Biochemist: Which surface of the target, a bacterial DUF1499 domain-containing protein, does this minibinder cover?

The target sequence is: MSDWRQRVRDGLTRNMAVTSPSAEDPGLRGRTYAIPYEQVWRAARRLADGGLRGWRLVDADDYDGLIRAEARSGLLRRVDEIVIRITLDANAQTRVDARSSSRGGRGDLGSNARRLRSFFAALDQELGVPPGAEPPRLPVPPAPAKPPATARSDAGH

The binder starts as: MKLEIIEKYKWESNISDEVIYLNLKHLFKVILRKVEKKYGKENVLKASFEIDFDKKIFTAIIELK

Co-folded model of the target and the binder:
Amino acid sequence: MSDWRQRVRDGLTRNMAVTSPSAEDPGLRGRTYAIPYEQVWRAARRLADGGLRGWRLVDADDYDGLIRAEARSGLLRRVDEIVIRITLDANAQTRVDARSSSRGGRGDLGSNARRLRSFFAALDQELGVPPGAEPPRLPVPPAPAKPPATARSDAGH
Amino acid sequence: MKLEIIEKYKWESNISDEVIYLNLKHLFKVILRKVEKKYGKENVLKASFEIDFDKKIFTAIIELK
Repeated sequence: MSDWRQRVRDGLTRNMAVTSPSAEDPGLRGRTYAIPYEQVWRAARRLADGGLRGWRLVDADDYDGLIRAEARSGLLRRVDEIVIRITLDANAQTRVDARSSSRGGRGDLGSNARRLRSFFAALDQELGVPPGAEPPRLPVPPAPAKPPATARSDAGH
Repeated sequence: MKLEIIEKYKWESNISDEVIYLNLKHLFKVILRKVEKKYGKENVLKASFEIDFDKKIFTAIIELK
């Protein structure tokens, strides 16, 4: 416990941006799409894998819904880390959250937040969703379990 | 004789049944992978699910050795 304040101070307020459904900035609330997970996943992965200028895909894990990428900061001449998480929410909709972070002592000049806003705008466009057409679904509880397809069976009735 | 893992999930959205079906199918893949990771893939005998679109209930059933 003793050093968590130091880690929070080093990583959070000066050099990173993160989405939250309750974020004050609507551009940083993430997205909830009424679009199949696989379509959202493919779009986000394509954007991270060179679809956005200066981004480079580092790793993608479809089962955990994680995409890790790096992006170059032209102004600061550093490589920033992006993590995108795509999950199903409590309403069987596709939720996308992201984090962008930098290293350094001077702070990011708002570049991480701008990067996340640009990512979500591009994702909306890739998926054919008008910008700001759907307000975020604030405080929706997480889904208890996860679904699959087809024929019924007798168990559990 | 057999051990079963049963997962139920209820949704409330009114999005299209096709989107629901595809997302629930993805969720089943995730559930099955977690069970396989925990118990070993060779110990999973059967995996199936059922969707009731009227009651908006999904049920996954995974049978283990």

Structural biologist: It covers the target's Ala34 to Glu38, Tyr63, and the strands and turn from Leu88 to Thr94, mainly using a loop and its first helix. All structures here are computed, and changes in binding reflect how a prediction model rates each variant's interface, not measurements.

Biochemist: What does aspartate in place of the binder's Glu7 do?

Structural biologist: That strand residue has no steady target contact. The variant ranks better and becomes the best design so far. Asp7 only grazes target Lys146, but the pose shifts: binder Tyr9 loses hydrogen bonds to the backbone of target Asp89, Ala90 and Ala92, while binder Lys10 gains a backbone-to-backbone bond with Ala90. The benefit may come from this reseating.

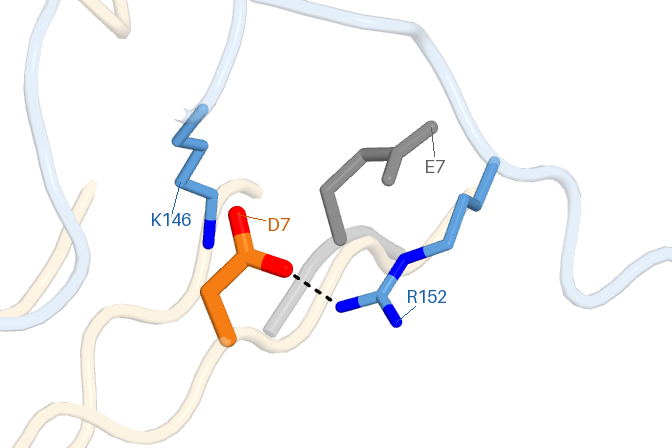
Aspartate in place of Glu7 near target Lys146 and Arg152, with the old side chain gray, the new one orange and target residues blue. These views use one predicted model apiece and draw its polar contacts as dashes; the discussion ignores those that don't recur across predictions.

Biochemist: With Asp7 carried forward, what about isoleucine in place of Asp7, aspartate in place of Ile15 and tyrosine in place of Phe53?

Structural biologist: Asp7 brushes target Lys146, loop residue Ile15 rests against target Gln93, and Phe53 makes no lasting contact. This ranks far worse, with no reliable pose. Putting a charge into the Ile15 contact is a plausible cause, though this variant cannot separate the substitutions.

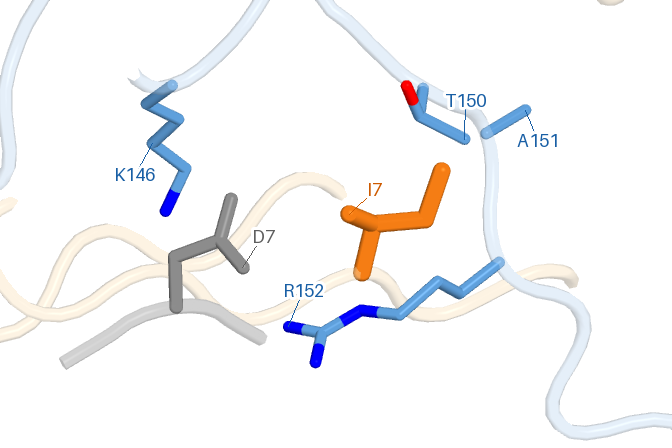
Isoleucine in place of Asp7, with target Lys146, Thr150, Ala151 and Arg152.

Biochemist: And threonine in place of Lys10, isoleucine in place of Asn23 and leucine in place of Ile31?

Structural biologist: Lys10 bonds to target Ala90, and Ile31 is outside the interface. Asn23, in the helix, lies against target Pro36 and Leu88 and hydrogen-bonds to Thr94 and the backbone of Tyr37 and Ala92. The combination ranks far worse and cannot be placed confidently. I suspect position 23, because isoleucine cannot reproduce an amide's hydrogen bonds.

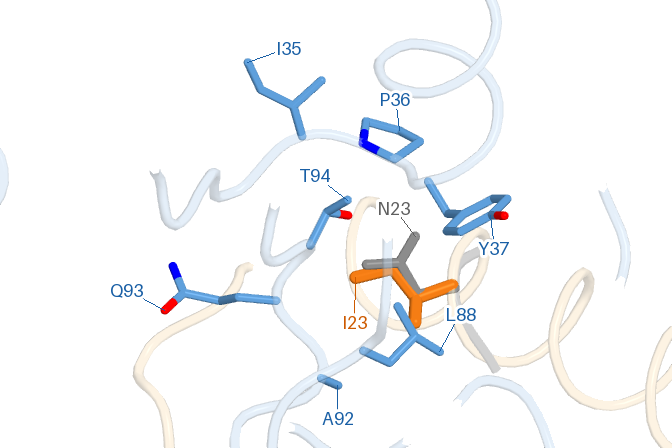
Isoleucine in place of Asn23, among target Pro36, Tyr37, Leu88, Ala92 and Thr94.

Biochemist: How about asparagine in place of Lys2, valine in place of Ile5 and histidine in place of Val19?

Structural biologist: Of these, only the helix's Val19 steadily touches the target, at Ala34, Ile35 and Pro36. The result ranks far worse, and no trustworthy pose emerges. A larger, polar ring may fit that nonpolar patch poorly, although the strand substitutions could contribute.

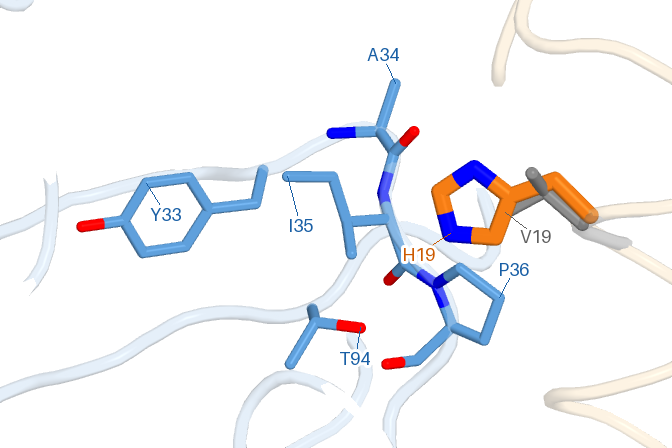
Histidine in place of Val19, beside target Ala34, Ile35 and Pro36.

Biochemist: Suppose we have arginine in place of Glu4, glycine in place of Ile15 and tryptophan in place of His26.

Structural biologist: Glu4 is off the interface, Ile15 meets target Gln93, and His26 leans on target Tyr37 from the helix. Together they rank far worse. Arg4 stays clear, Gly15 hardly reaches Gln93, and Trp26 contacts both Tyr37 and Leu88. The binder's Tyr9 regains its hydrogen bonds while Lys10 loses its own. Lost packing at 15 may outweigh anything the larger ring adds.

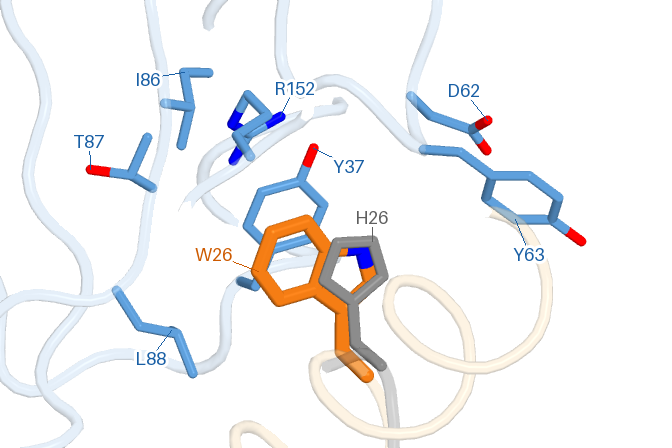
Tryptophan in place of His26, near target Tyr37, Tyr63 and Leu88.

Biochemist: What follows from phenylalanine in place of Asp7, tyrosine in place of Trp11 and lysine in place of Arg33?

Structural biologist: Asp7 skims target Lys146, loop residue Trp11 covers target Asn91 and Ala92, and helix residue Arg33 lies along target Tyr63. This variant ranks worse. Phe7 reaches target Pro147 and Pro148, and Lys33 keeps Tyr63, but Tyr11 holds only Asn91. Binder Ser13 and Ile15 gain contacts, yet Tyr9 leaves Ala92 and the Lys10 bond disappears. Thinner coverage of the target's turn may be the cost.

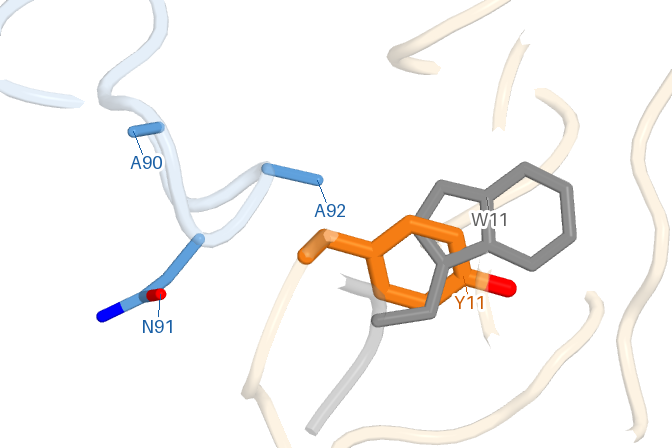
Tyrosine in place of Trp11, at target Ala90, Asn91 and Ala92.

Biochemist: Consider tryptophan in place of Leu3, methionine in place of Tyr9 and threonine in place of Ile20.

Structural biologist: Leu3 has no regular target partner, Tyr9 sits on target Ala90 and Ala92, and Ile20 just reaches Ala92. That set ranks far worse. The new residues have much the same contacts, so these explain little. The pose moves, however, exchanging the Lys10 bond for bonds from binder Glu12 and Ser13 to target Asn91. Perhaps Tyr9's rigid ring helps position the loop.

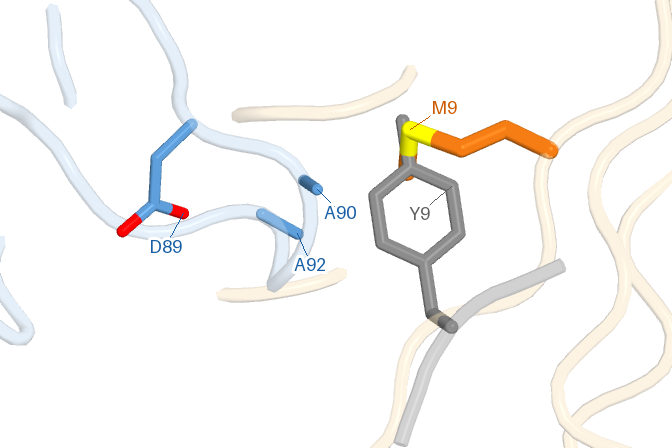
Methionine in place of Tyr9, near target Asp89, Ala90 and Ala92.

Biochemist: What about leucine in place of Tyr9, glycine in place of Leu22 and isoleucine in place of Lys29?

Structural biologist: Tyr9 spans target Ala90 and Ala92. In the helix, Leu22 contacts target Pro36, and Lys29 lightly touches target Glu38 and Tyr63. The model ranks this far worse. Leu9 keeps only Ala90, Gly22 loses Pro36, and Ile29 settles against Tyr63. The shifted pose drops both the Lys10 bond and Asn23's bond to target Thr94. Glycine removes packing and tends to loosen helices, which may contribute.

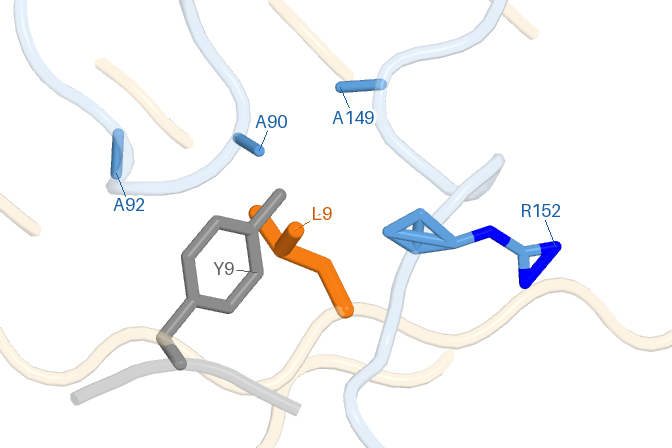
Leucine in place of Tyr9, with target Ala90, Ala92, Ala149 and Arg152.

Biochemist: And asparagine in place of Tyr9, arginine in place of Val30 and lysine in place of Arg33?

Structural biologist: Tyr9 covers those same alanines, while Val30 and Arg33 both meet target Tyr63. Again the variant ranks far worse. Arg30 hydrogen-bonds to target Tyr37 and the Tyr63 backbone, and Lys33 stays on Tyr63. But Asn9 retains only Ala90, the pose changes and the Lys10 bond breaks. Every Tyr9 replacement loses that bond, suggesting a role for the ring, though none comes alone.

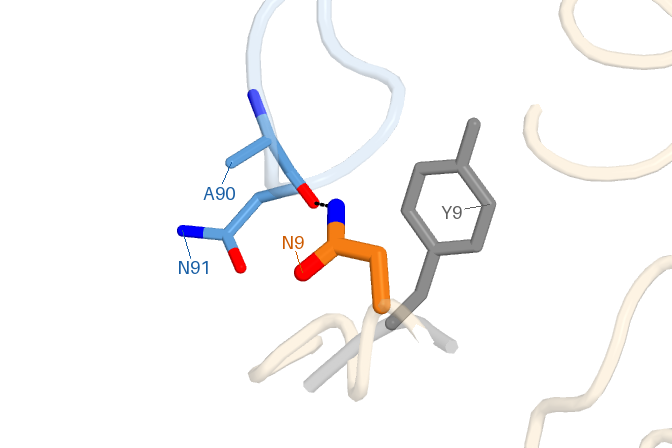
Asparagine in place of Tyr9, beside target Ala90 and Asn91.

Biochemist: What does aspartate in place of Ile15 do by itself?

Structural biologist: Ile15 lies against target Gln93. The single substitution ranks far worse and leaves no dependable pose, so it could account for the earlier combination containing it. A short carboxylate probably cannot replace the nonpolar packing, and is costly to shield from water.

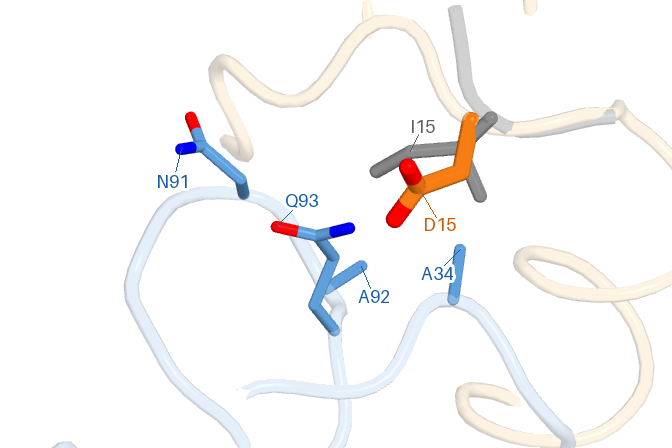
Aspartate in place of Ile15, near target Ala34, Asn91, Ala92 and Gln93.

Biochemist: How do valine in place of Ile6, lysine in place of Leu22 and tyrosine in place of Phe53 fare?

Structural biologist: Only Leu22 has a steady target partner, Pro36. This ranks better, and all three carry forward in the best design so far. The pose shifts, Val6 grazes target Pro148, and Tyr53 stays off the interface. Lys22 still meets Pro36, presumably through a hydrocarbon stem that glycine lacks. The contacts don't reveal which substitution helps.

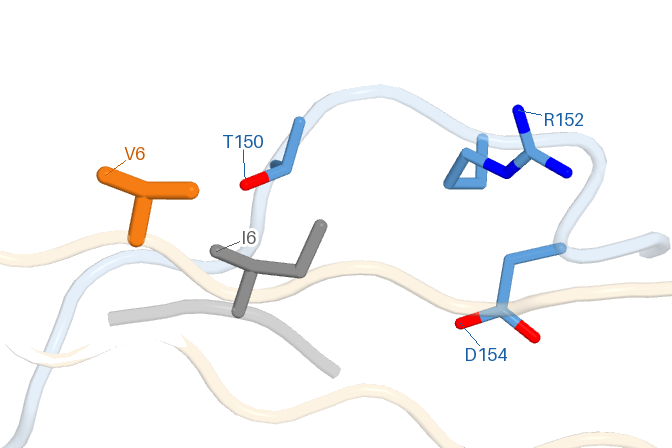
Valine in place of Ile6, with target Thr150, Arg152 and Asp154.

Biochemist: On that background, what about histidine in place of Met1, methionine in place of Leu27 and tyrosine in place of Lys34?

Structural biologist: Met1 is away from the interface. In the helix, Leu27 brushes target Leu88, and Lys34 contacts target Tyr63, with a backbone hydrogen bond. The variant ranks worse. In an altered pose, His1 remains clear and Met27 presses on Leu88, but Tyr34 has no steady contact. Losing that hold on Tyr63 may outweigh the added packing.

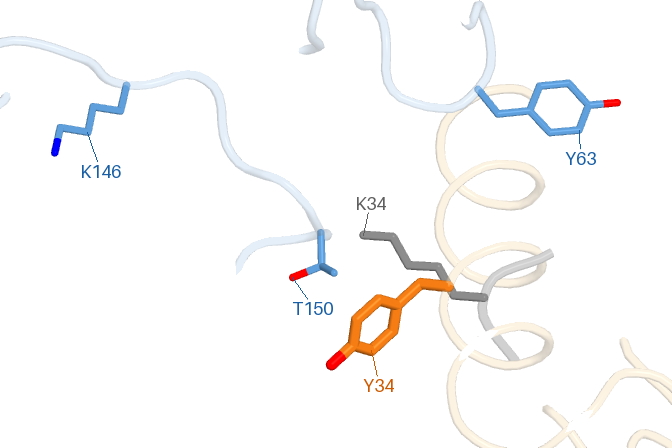
Tyrosine in place of Lys34, with target Tyr63, Lys146 and Thr150.

Biochemist: And leucine in place of Glu12?

Structural biologist: This loop glutamate has no consistent target contact. Its replacement ranks far worse. Leu12 finds target Leu138 and the pose moves: binder Tyr9 gains target Asp89 and Asn23 gains Pro36, while Val19 loses Ala34. The new hydrophobic contact may draw the binder into a poorer orientation, but the contacts don't explain so large a drop.

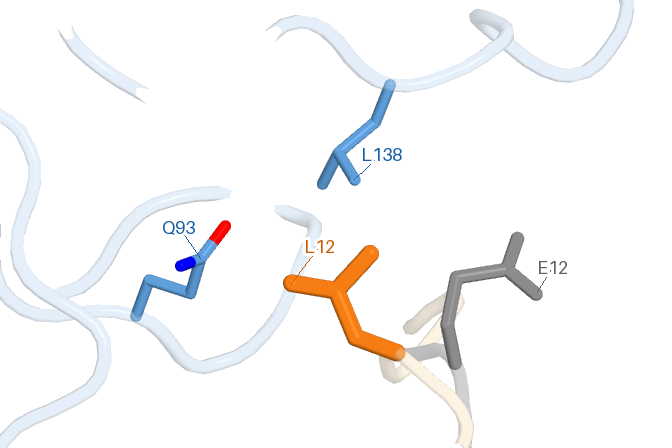
Leucine in place of Glu12, near target Gln93 and Leu138.

Biochemist: What happens with aspartate in place of Ile15 on this background?

Structural biologist: Ile15 still rests on target Gln93. The substitution ranks far worse here too, without a credible pose. The changes at binder positions 6, 22 and 53 apparently cannot compensate.

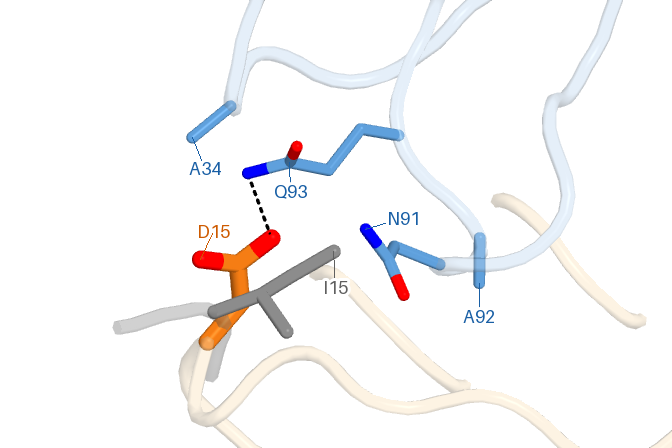
Aspartate in place of Ile15, with target Ala34, Asn91, Ala92 and Gln93.

Biochemist: What about leucine in place of Glu4, lysine in place of Leu27 and arginine in place of Lys38?

Structural biologist: The binder's Glu4 and Lys38 lack steady contacts, and Leu27 only skims target Leu88. This combination ranks better, becoming the best design so far. The pose shifts, yet Leu4 and Arg38 remain off the interface and Lys27 touches Leu88 just as lightly. Direct contacts don't explain the gain, and no single substitution can take credit.

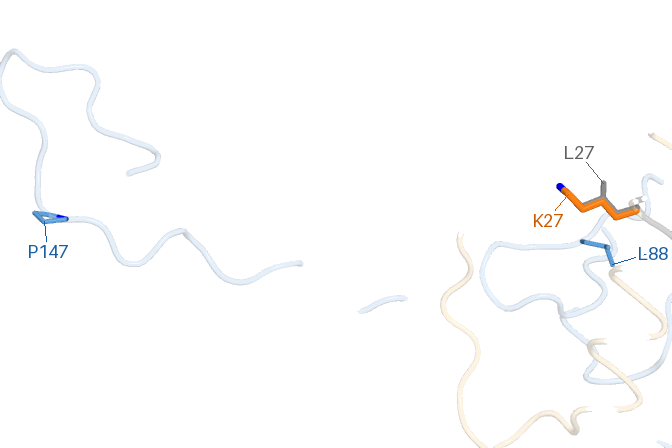
Lysine in place of Leu27, with target Leu88 and Pro147.

Biochemist: Keeping those, what does aspartate in place of Ile15 do?

Structural biologist: Ile15 now contacts target Ala34 as well as Gln93. Once more the variant ranks far worse, with no convincing pose. The same result across backgrounds suggests that this site needs nonpolar packing.

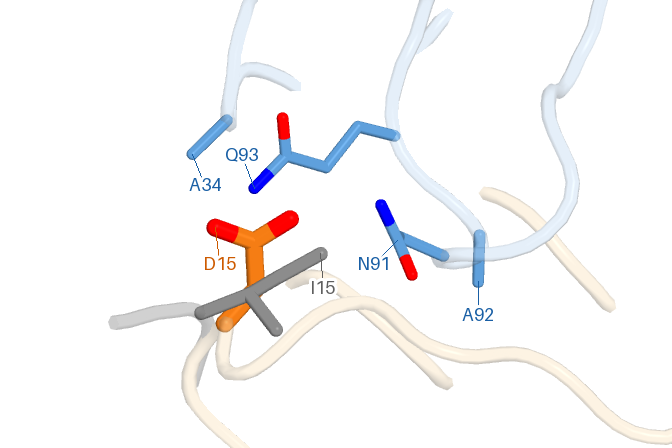
Aspartate in place of Ile15, beside target Ala34, Asn91, Ala92 and Gln93.

Biochemist: Which design is best overall?

Structural biologist: The one combining Leu4, Val6, Asp7, Lys22, Lys27, Arg38 and Tyr53. It ranks far better than the start, with a confidently predicted interface.

Its sequence is: MKLLIVDKYKWESNISDEVIYKNLKHKFKVILRKVEKRYGKENVLKASFEIDYDKKIFTAIIELK

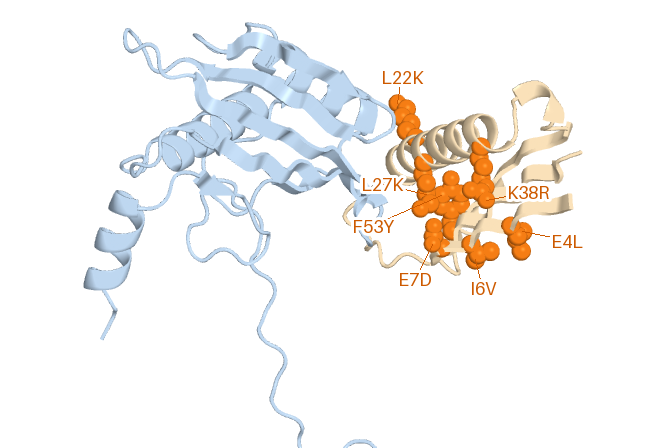
The whole final complex, with the target pale blue, the binder pale orange and side chains that differ from the start as orange spheres.

Biochemist: So what does this target want from a binder?

Structural biologist: The predictions favor a loop fitted around the target's Ala90 to Gln93, with aromatic Tyr9 and Trp11, a backbone bond from Lys10, and nonpolar Ile15. Along the binder's helix, they favor compact Val19 against target Ala34 to Pro36, a side chain with a hydrocarbon stem at 22, and Asn23's amide bonding to target Tyr37, Ala92 and Thr94. Binder His26 meets target Tyr37, Lys29 forms a salt bridge with target Glu38, and Val30 and Arg33 lie against target Tyr63.

The clearest things to avoid are aspartate at binder position 15 and leucine at 12. Replacing Tyr9, Trp11, Val19 or Asn23, or putting glycine at 15 or 22, also looks unfavorable, though only in combinations. The predicted gains come mostly from substitutions at or beyond the interface's edge, with its central side chains left intact.